# Reshaping a nanobody against a bacterial dienelactone hydrolase domain-containing protein

The starting design was a 125-residue nanobody, modelled with all three binding loops against a bacterial dienelactone hydrolase domain-containing protein. Every structure and binding effect described here was computed, and none was measured.

Target sequence: MLAADARIDPTRIAAQGHSRGGSAVLMAAVRAFADPIVGDLALAGVYAAYPWCGQQFLHPHVGGTVVRAIIGDRDEWCSVMAVQAQIRAMALTGADATIRVVPGAHHSFDRHEPVHPEPEARVSPNAPIEFLADDGSMIDPYTGVADPARTDLDQFRTAFRAGFAVVGAHLGGADDQPEVFRADMLDFHARALGR

Starting nanobody: EVQLVESGGGLVQPGGSLRLSCAASGFSIFLATIAWFRQAPGKEREGVSGIVTVLRYTYYADSVKGRFTISSDNAKNTVYLQMNSLRPEDTAVYYCARGPGIKVLDLEPENFPYWGKGTLVTVSS

In silico complex, binder last:
């Protein structure tokens, strides 16, 4: 993690990520993954924009890190329900973890480019969630056992065989959505850094 | 099917540099730990360097720290090992290995279920 640099005080850093980068910053907050690398050091906050949450955490403890996700209810790339579940699971461990759902917004609604189709996008927002054990191994949904050899390709094959793959999706922003995003983001960073 | 293909080995003079590549297929390196191991003739396979790709966390054996740099390119699904200031004792077959995302901080071979075939690096005058 970038916060492992001895010249950087991670209690003064809030990390942000979009889409798969959102998955990355959420994972960086999880103590099961962070503790082996940086001990008890923790980021002040993580802000996850429309994160992909198809992989969630066996132990979603985030310590003192403040967590916020934001996602549109029309996002076809990432599941609103999966994000709500992941954030709620973190909150139930005692964390300050919140989510904002932006009505009418699609994936990448923070950009000023208008909503447009990506007709060859391959997405599966309604596919079953899989869980990561503390060492990052995927828990096989049929056996219930963590399997270090299981990969994201195996997860995709499971979803495909069950009929969850969809071709085509939309992304972009509309109306004041980019401004809504910016205000929410800046407010979060101010709150997480003690301002 | 998971595959790891190393390239970039060769003969180099002491003090020279080489860049090894590990091209992965059948999984995304983003959600994995990729590590380099090496094995000199008559010796046990030893850990060299690793990267926890999603966190961009890198680690190195003491014998190579400061001389070797591990990096990744998610778009090419490829991990690199930049080897500088090479010494004769760096001569070995270098292997790329894939493990689960976090557990591989101690570079133990049993934590890595997938391996490449290796690429030979020879450091000799």
């Amino acid at each position: 993690m970038l916060a492992a640099d001895a010249r950087i005080d991670p209690t003064r850093i809030a990390a942000q990520g979009h889409s798969r980068g959102g998955s990355a910053v959420l994972m960086a907050a999880v103590r099961a993954f962070a503790d082996p690398i940086v001990g008890d050091l923790a980021l002040a906050g993580v802000y996850a924009a429309y994160p992909w949450c198809g992989q969630q955490f066996l132990h979603p403890h985030v310590g003192g890190t403040v967590v916020r996700a934001i996602i549109g209810d029309r996002d076809e790339w990432c599941s609103v329900m999966a994000v709500q579940a992941q954030i709620r699971a973190m909150a139930l461990t005692g964390a300050d973890a919140t989510i904002r759902v932006v009505p009418g917004a699609h994936h990448s609604f923070d950009r000023h480019e208008p909503v447009h189709p990506e007709p060859e996008a391959r997405v599966s927002p309604n596919a079953p969630i899989e869980f990561l054990a503390d060492d990052g191994s995927m828990i096989d949904p049929y056996t219930g056992v963590a399997d270090p050899a299981r990969t994201d390709l195996d997860q995709f094959r499971t979803a495909f065989r069950a009929g969850f793959a969809v071709v085509g999706a939309h992304l972009g922003g509309a109306d004041d959505q980019p401004e809504v995003f910016r205000a929410d983001m800046l407010d979060f960073h101010a709150r997480a850094l003690g301002r | 099917e998971v595959q790891l293909v190393e390239s970039g080995g060769g003969l180099v003079q002491p003090g020279g540099s080489l860049r090894l590549s590990c091209a992965a297929s059948g999984f995304s390196i983003f959600l994995a730990t990729i590590a380099w191991f090496r094995q000199a003739p008559g010796k046990e396979r030893e850990g060299v360097s690793g990267i926890v790709t999603v966190l961009r966390y890198t680690y190195y054996a003491d014998s190579v720290k400061g001389r070797f740099t591990i990096s990744s390119d998610n778009a090419k699904n490829t991990v690199y090992l930049q080897m500088n200031s090479l010494r004769p004792e760096d001569t070995a077959v270098y292997y790329c290995a894939r493990g689960p995302g976090i557990k591989v901080l101690d570079l133990e071979p049993e934590n890595f279920p997938y391996w490449g075939k290796g690429t030979l690096v020879t450091v000799s005058s």

Residues are numbered sequentially along each chain, not by an antibody scheme. In CDR1, F27 rested on target T151, the backbone of S28 hydrogen-bonded to target D152, and F30 lay against target R20 and A24. CDR2 covered a nonpolar helical surface, with V54 on target A24 and M27, L55 on target A28, and Y57 on target I37.

In CDR3, I102 touched target F33 and D135 and shared a backbone hydrogen bond with the latter, while L105 met target P36 and I37. Binder R98, P100, P113 and Y114 gathered around target loop residues P148 and A149. This design was the first lead.

## L31W+R98A

The L31W+R98A variant's predicted affinity fell sharply, and it could not be placed reliably on the target. Binder L31 had grazed target M27, Q55 and D152, while R98 had hydrogen-bonded to the backbone of target P148. Tryptophan may have been too bulky, and alanine cannot make that side-chain bond, so either could have contributed.

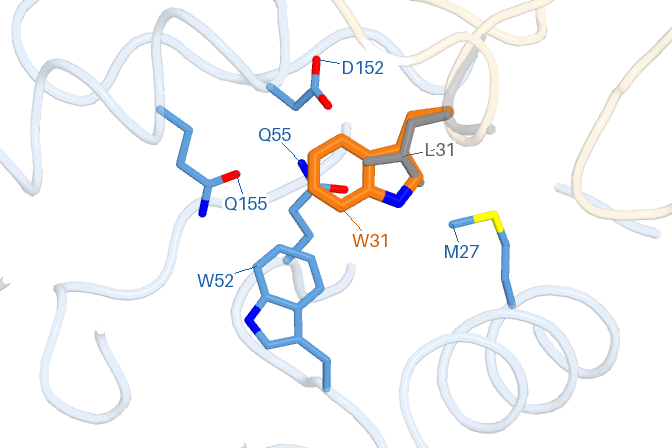
L31W overlaid on the lead's pose near target M27, Q55 and D152, with the old side chain gray, the new one orange and target residues blue. Here and below, any dashes link polar atoms that lie close in one sampled model; the text follows the consensus of the predictions, so the two can differ.

## L55Q+P100R

Carrying L55Q+P100R, the binder was predicted to interact far more weakly than the current lead, with no dependable pose. Binder L55 had rested on target A28, and P100 on target S137 and P148. Glutamine brings a polar amide to a nonpolar surface, while arginine replaces a compact, rigid ring with a long charged chain. Both were plausible liabilities.

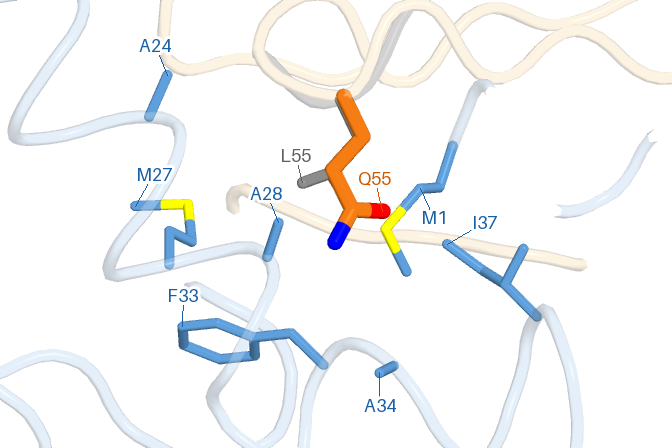
L55Q overlaid on the lead's pose near target M27, A28, F33 and I37.

## F30M+P100R

For F30M+P100R, the prediction was much weaker binding than the current lead's, and the pose was uncertain. Methionine removed the aromatic ring that had covered target R20 and A24. The recurrence of P100R cast suspicion on it, although it again came with another substitution.

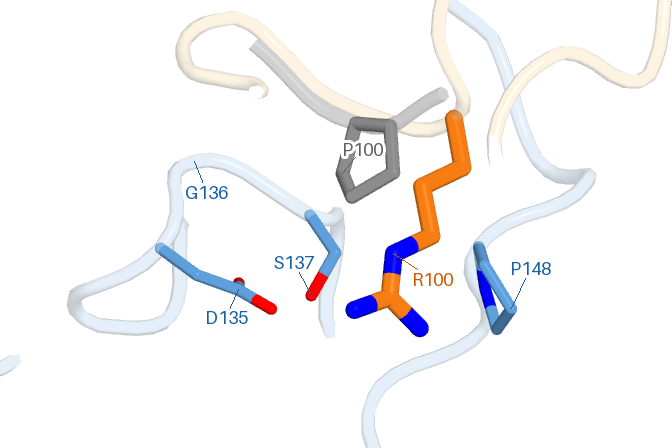
P100R beside target D135, G136, S137 and P148.

## L31A+N111D

With L31A+N111D, computed affinity worsened greatly, leaving no trustworthy pose. Alanine may have been too short to preserve leucine's light contact with target M27, Q55 and D152. Binder N111 had no stable target contact, so any effect of the added negative charge could not be read from the interface.

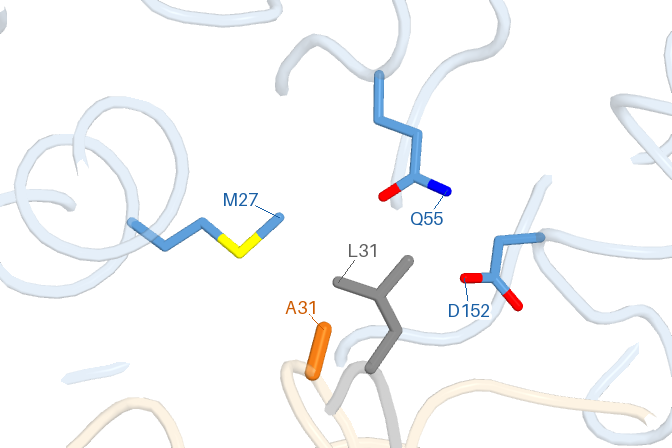
L31A beside target M27, Q55 and D152.

## S28T+L31M+I102F

The predicted outcome of S28T+L31M+I102F was a gain of affinity, and this design became the current lead. Binder T28 kept the backbone hydrogen bond to target D152 and added another to the same residue. M31 settled against target M27, which leucine had only brushed. F102 retained isoleucine's contacts with target F33 and D135, including the backbone bond, and also reached target G136.

Methionine's flexible, unbranched chain and phenylalanine's broad ring may have fitted the surface more closely, while threonine's branching may have steadied its hydroxyl. All three positions gained contact, so none could take sole credit.

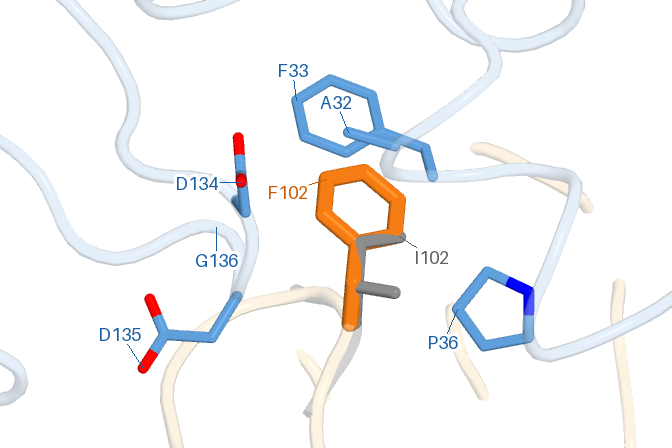
I102F beside target F33, D135 and G136.

## L55I+Y57Q

The L55I+Y57Q variant's modelled affinity decreased, so the current lead was kept. Binder I55 still touched target A28, and Q57 still touched target I37, but the unchanged V54 lost its contact with target M27. Altered branching or the missing aromatic ring may have shifted CDR2, a reminder to inspect a substitution's neighbors too.

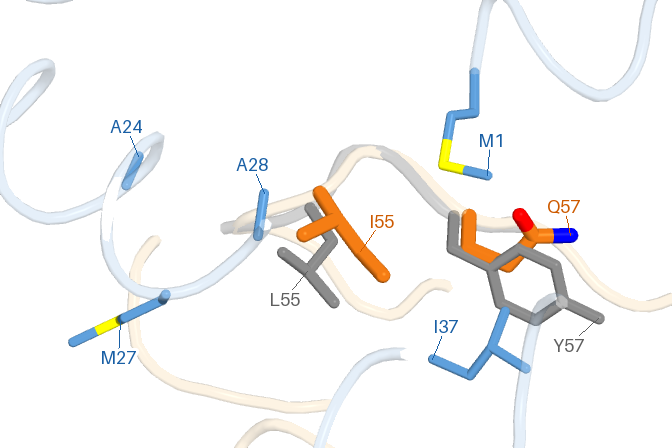
L55I+Y57Q beside target M27, A28 and I37.

## T28S+F102L

With T28S+F102L in place, the computed interaction was much weaker than the current lead's, and no reliable pose emerged. Binder T28 had been hydrogen-bonded to target D152, and F102 had spanned target F33, D135 and G136. Serine had allowed a defined pose in the starting design, which made leucine a suspect, but the two effects were not separated.

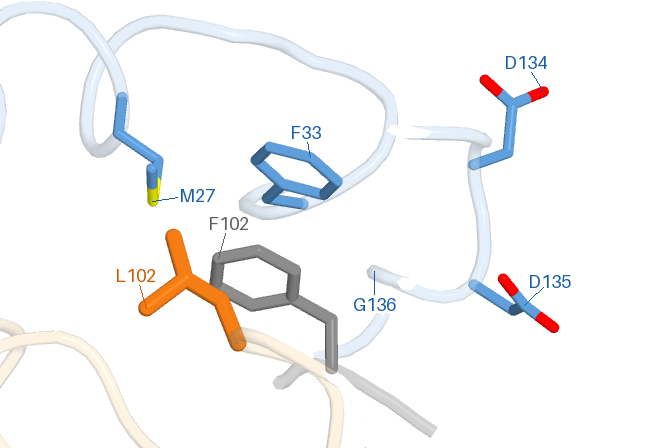
F102L beside target F33, D135 and G136.

## T28R+V54Y

For T28R+V54Y, predicted binding weakened greatly relative to the current lead, without a convincing placement. Arginine might seem a natural partner for target D152, but it lacks threonine's short reach for close hydrogen bonding. Tyrosine may also have crowded target A24 and M27, where the small binder V54 had fitted.

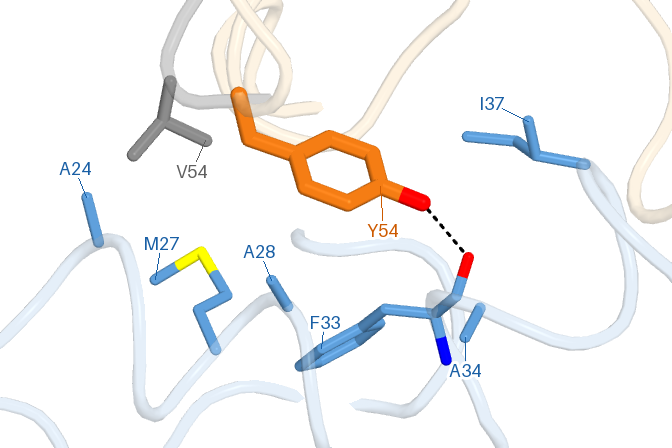
V54Y beside target A24, M27 and A28.

## M31E+R56K+Y114L

After M31E+R56K+Y114L, expected affinity was far worse and the pose unresolved. Glutamate put a charge where binder M31 had met the nonpolar target M27, probably at a cost in shedding water. Leucine could not reproduce the hydrogen bond from binder Y114 to the backbone of target A149. R56K looked milder, preserving the charge of a residue that had only skimmed target M1.

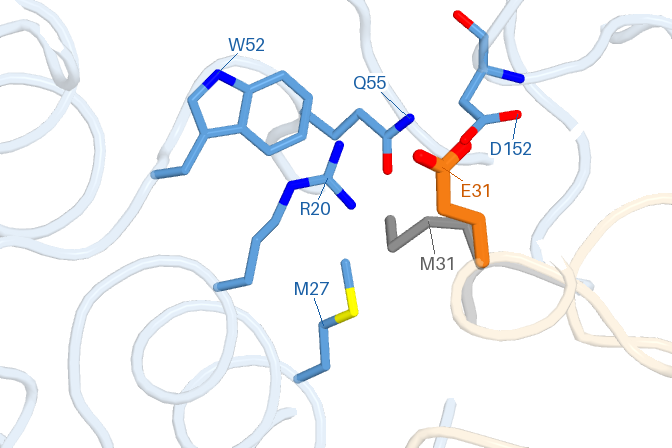
M31E overlaid on the lead's pose near target M27, Q55 and D152.

## F30P+L55K

F30P+L55K brought a large predicted loss of affinity and no credible pose. Proline removed the ring lying on target R20 and may have distorted the CDR1 backbone. Lysine, like glutamine earlier, offered a polar group where binder L55 had covered the methyl group of target A28.

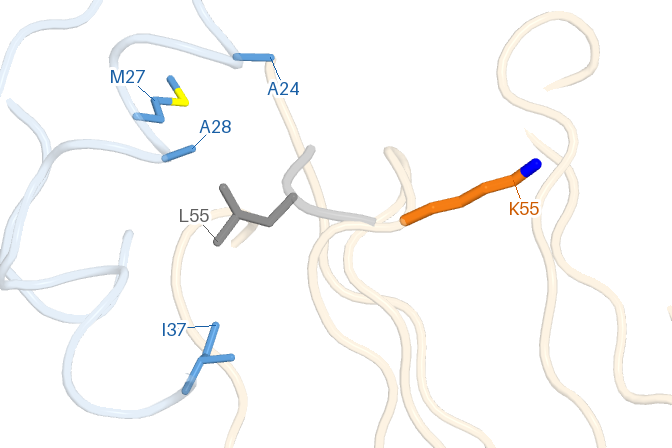
L55K overlaid on the lead's pose near target A24, M27, A28 and I37.

## T28S+P100R+F102L

The T28S+P100R+F102L variant's computed affinity dropped steeply, and its placement was unreliable. It repeated the unfavorable T28S+F102L pair and also replaced the proline resting on target S137 and P148. Arginine provided no rescue, though its own cost could not be judged here.

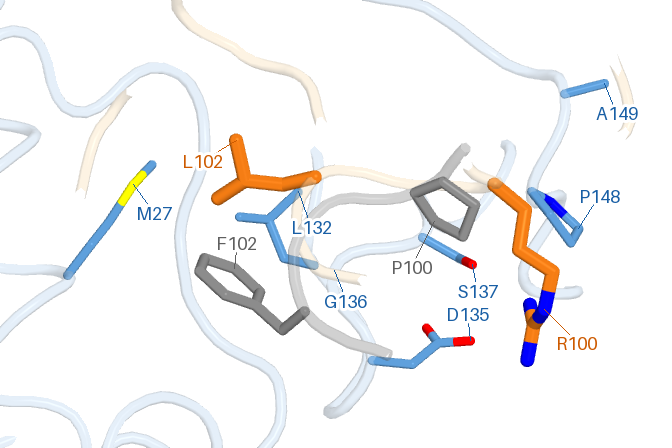
P100R+F102L overlaid on the lead's pose near target D135, G136, S137 and P148.

## I29T+D106S

Carrying I29T+D106S, the binder was predicted to interact more strongly than the current lead, and it took that place. Neither position made steady contact with the target before or after. Elsewhere, binder T28 gained packing against target D152 and L153, and L55 reached target F33. Meanwhile, binder R98 lost its hydrogen bond to target P148, P100 left target S137, and P113 left target A149.

The substitutions may have adjusted how the loops sat, but the contacts did not explain why the exchange was favorable.

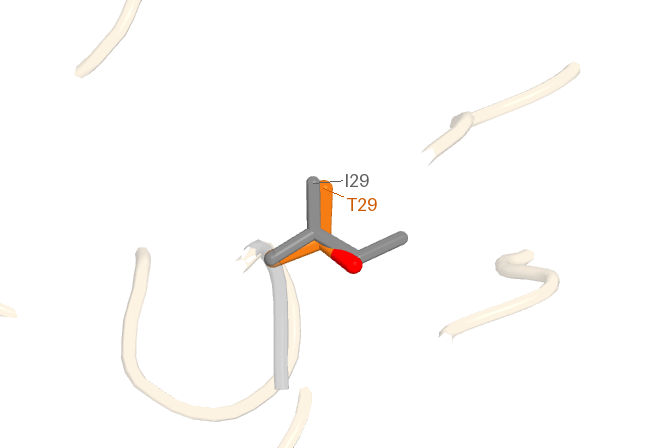
I29T, with no target residue close enough to be drawn.

## F30M+R56G+P100S

For F30M+R56G+P100S, modelled binding weakened relative to the current lead. Binder M30 kept contact with target R20 but lost target A24. G56 lacked the backbone hydrogen bond that R56 made with target M1 in the current lead, perhaps because glycine loosened the loop. Binder S100 still touched target P148. R98 recovered its bond to target P148, and Y114 its packing on target A149, evidently without offsetting the losses.

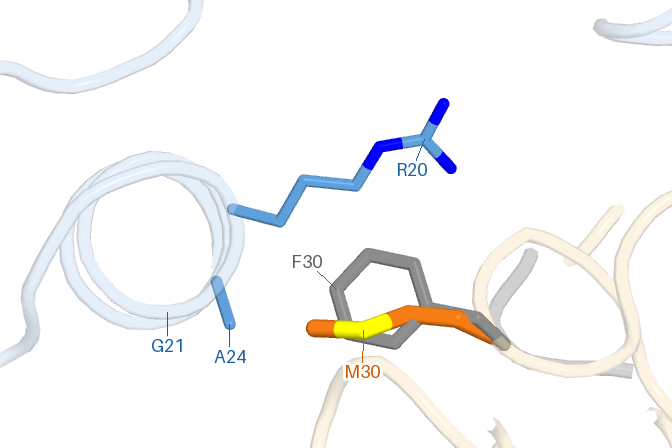
F30M beside target R20, G21 and A24.

## G26E+F27L+Y114W

With G26E+F27L+Y114W, predicted affinity worsened severely, and no pose could be trusted. Target T151 had been held by a backbone hydrogen bond from binder G26 and by packing from F27. Glutamate may have disfavored a backbone shape open to glycine, while leucine offered less surface. Binder Y114 had only grazed target P148 and A149, leaving tryptophan's part unclear.

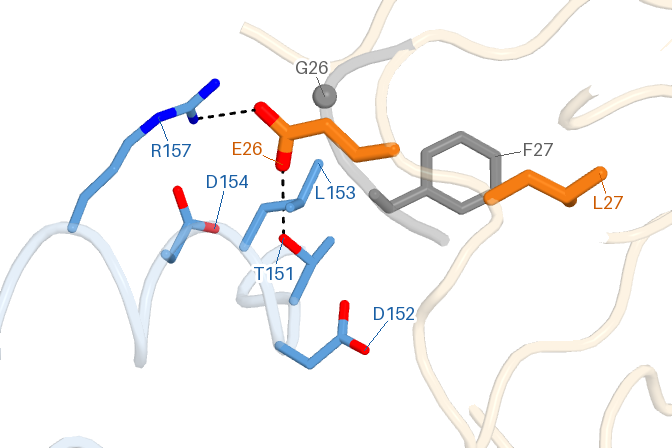
G26E+F27L beside target T151, D152 and L153.

## F30I+R98D

The computed outcome of F30I+R98D was a heavy loss of affinity, with no well-defined complex. Branched isoleucine may have been a poor replacement for the flat ring on target R20 and A24. Binder R98 had only lightly touched target P148 and T151, but reversing its charge near a region containing target D152 could have introduced repulsion.

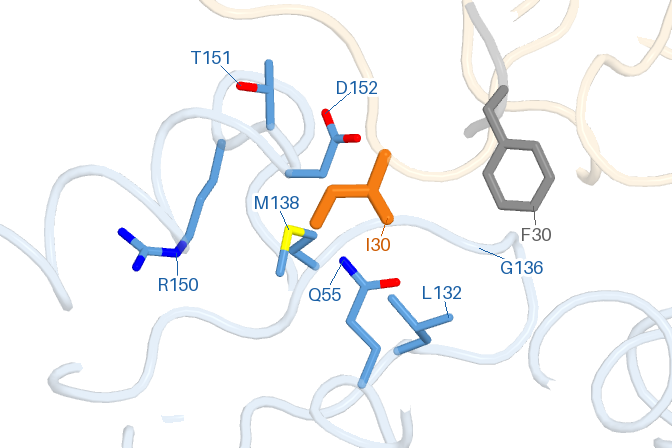
F30I overlaid on the lead's pose, with target Q55, L132, T151 and D152 among the residues drawn.

## R56S+G99A

The R56S+G99A variant's predicted affinity increased, making it the current lead. Binder S56 preserved the backbone hydrogen bond with target M1, showing that this bond did not need arginine's side chain. A99, like the glycine before it, made no stable target contact, while binder M31 gained packing against target Q55. Alanine may have stiffened CDR3, but neither substitution was tested alone.

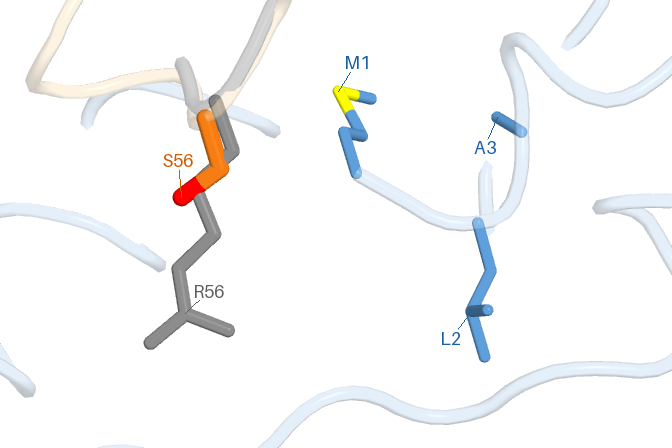
R56S beside target M1, L2 and A3.

## What this target wants from a binder

The best design carried S28T+I29T+L31M+R56S+G99A+I102F+D106S. It was predicted to bind far better than the start, with a confidently modelled interface.

Final nanobody: EVQLVESGGGLVQPGGSLRLSCAASGFTTFMATIAWFRQAPGKEREGVSGIVTVLSYTYYADSVKGRFTISSDNAKNTVYLQMNSLRPEDTAVYYCARAPGFKVLSLEPENFPYWGKGTLVTVSS

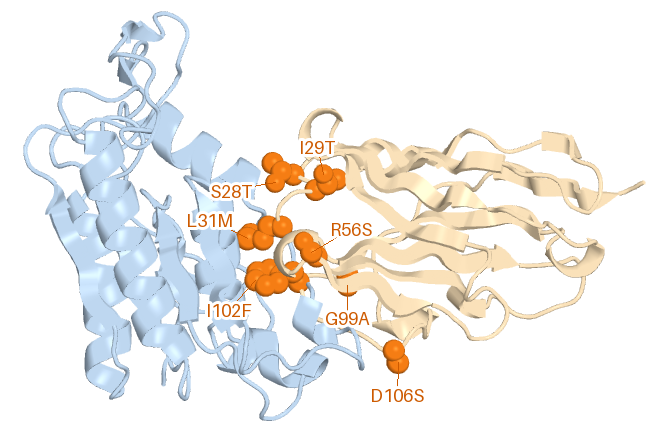
The final complex, with the target pale blue, the binder pale orange and side chains that differ from the start as orange spheres.

In CDR1, the predictions favored G26 and F27 against target T151, and a small hydrogen-bonding threonine at 28 against target D152 and L153. They also favored an aromatic F30 over target R20 and A24, and a flexible, nonpolar M31 among target M27, Q55 and L132.

In CDR2, the preferred side chains were largely hydrophobic: compact V54 on target A24 and M27, L55 on target A28, F33 and I37, and aromatic Y57 on target A4 and I37. Binder position 56 bonded to target M1 through its backbone with either serine or arginine.

In CDR3, the predictions favored rigid P100 on target P148 and aromatic F102 against target F33, L132 and G136, with its backbone bonded to target D135. Binder K103 and V104 added packing on target D135 and I37, respectively. Positions without steady contacts also deserved attention, as I29T+D106S showed.

The predictions argued against polar or charged residues at binder position 55, very large, very small or charged ones at 31, and removal of F30 or P100. Because every design combined substitutions, these preferences remained inferences about individual positions.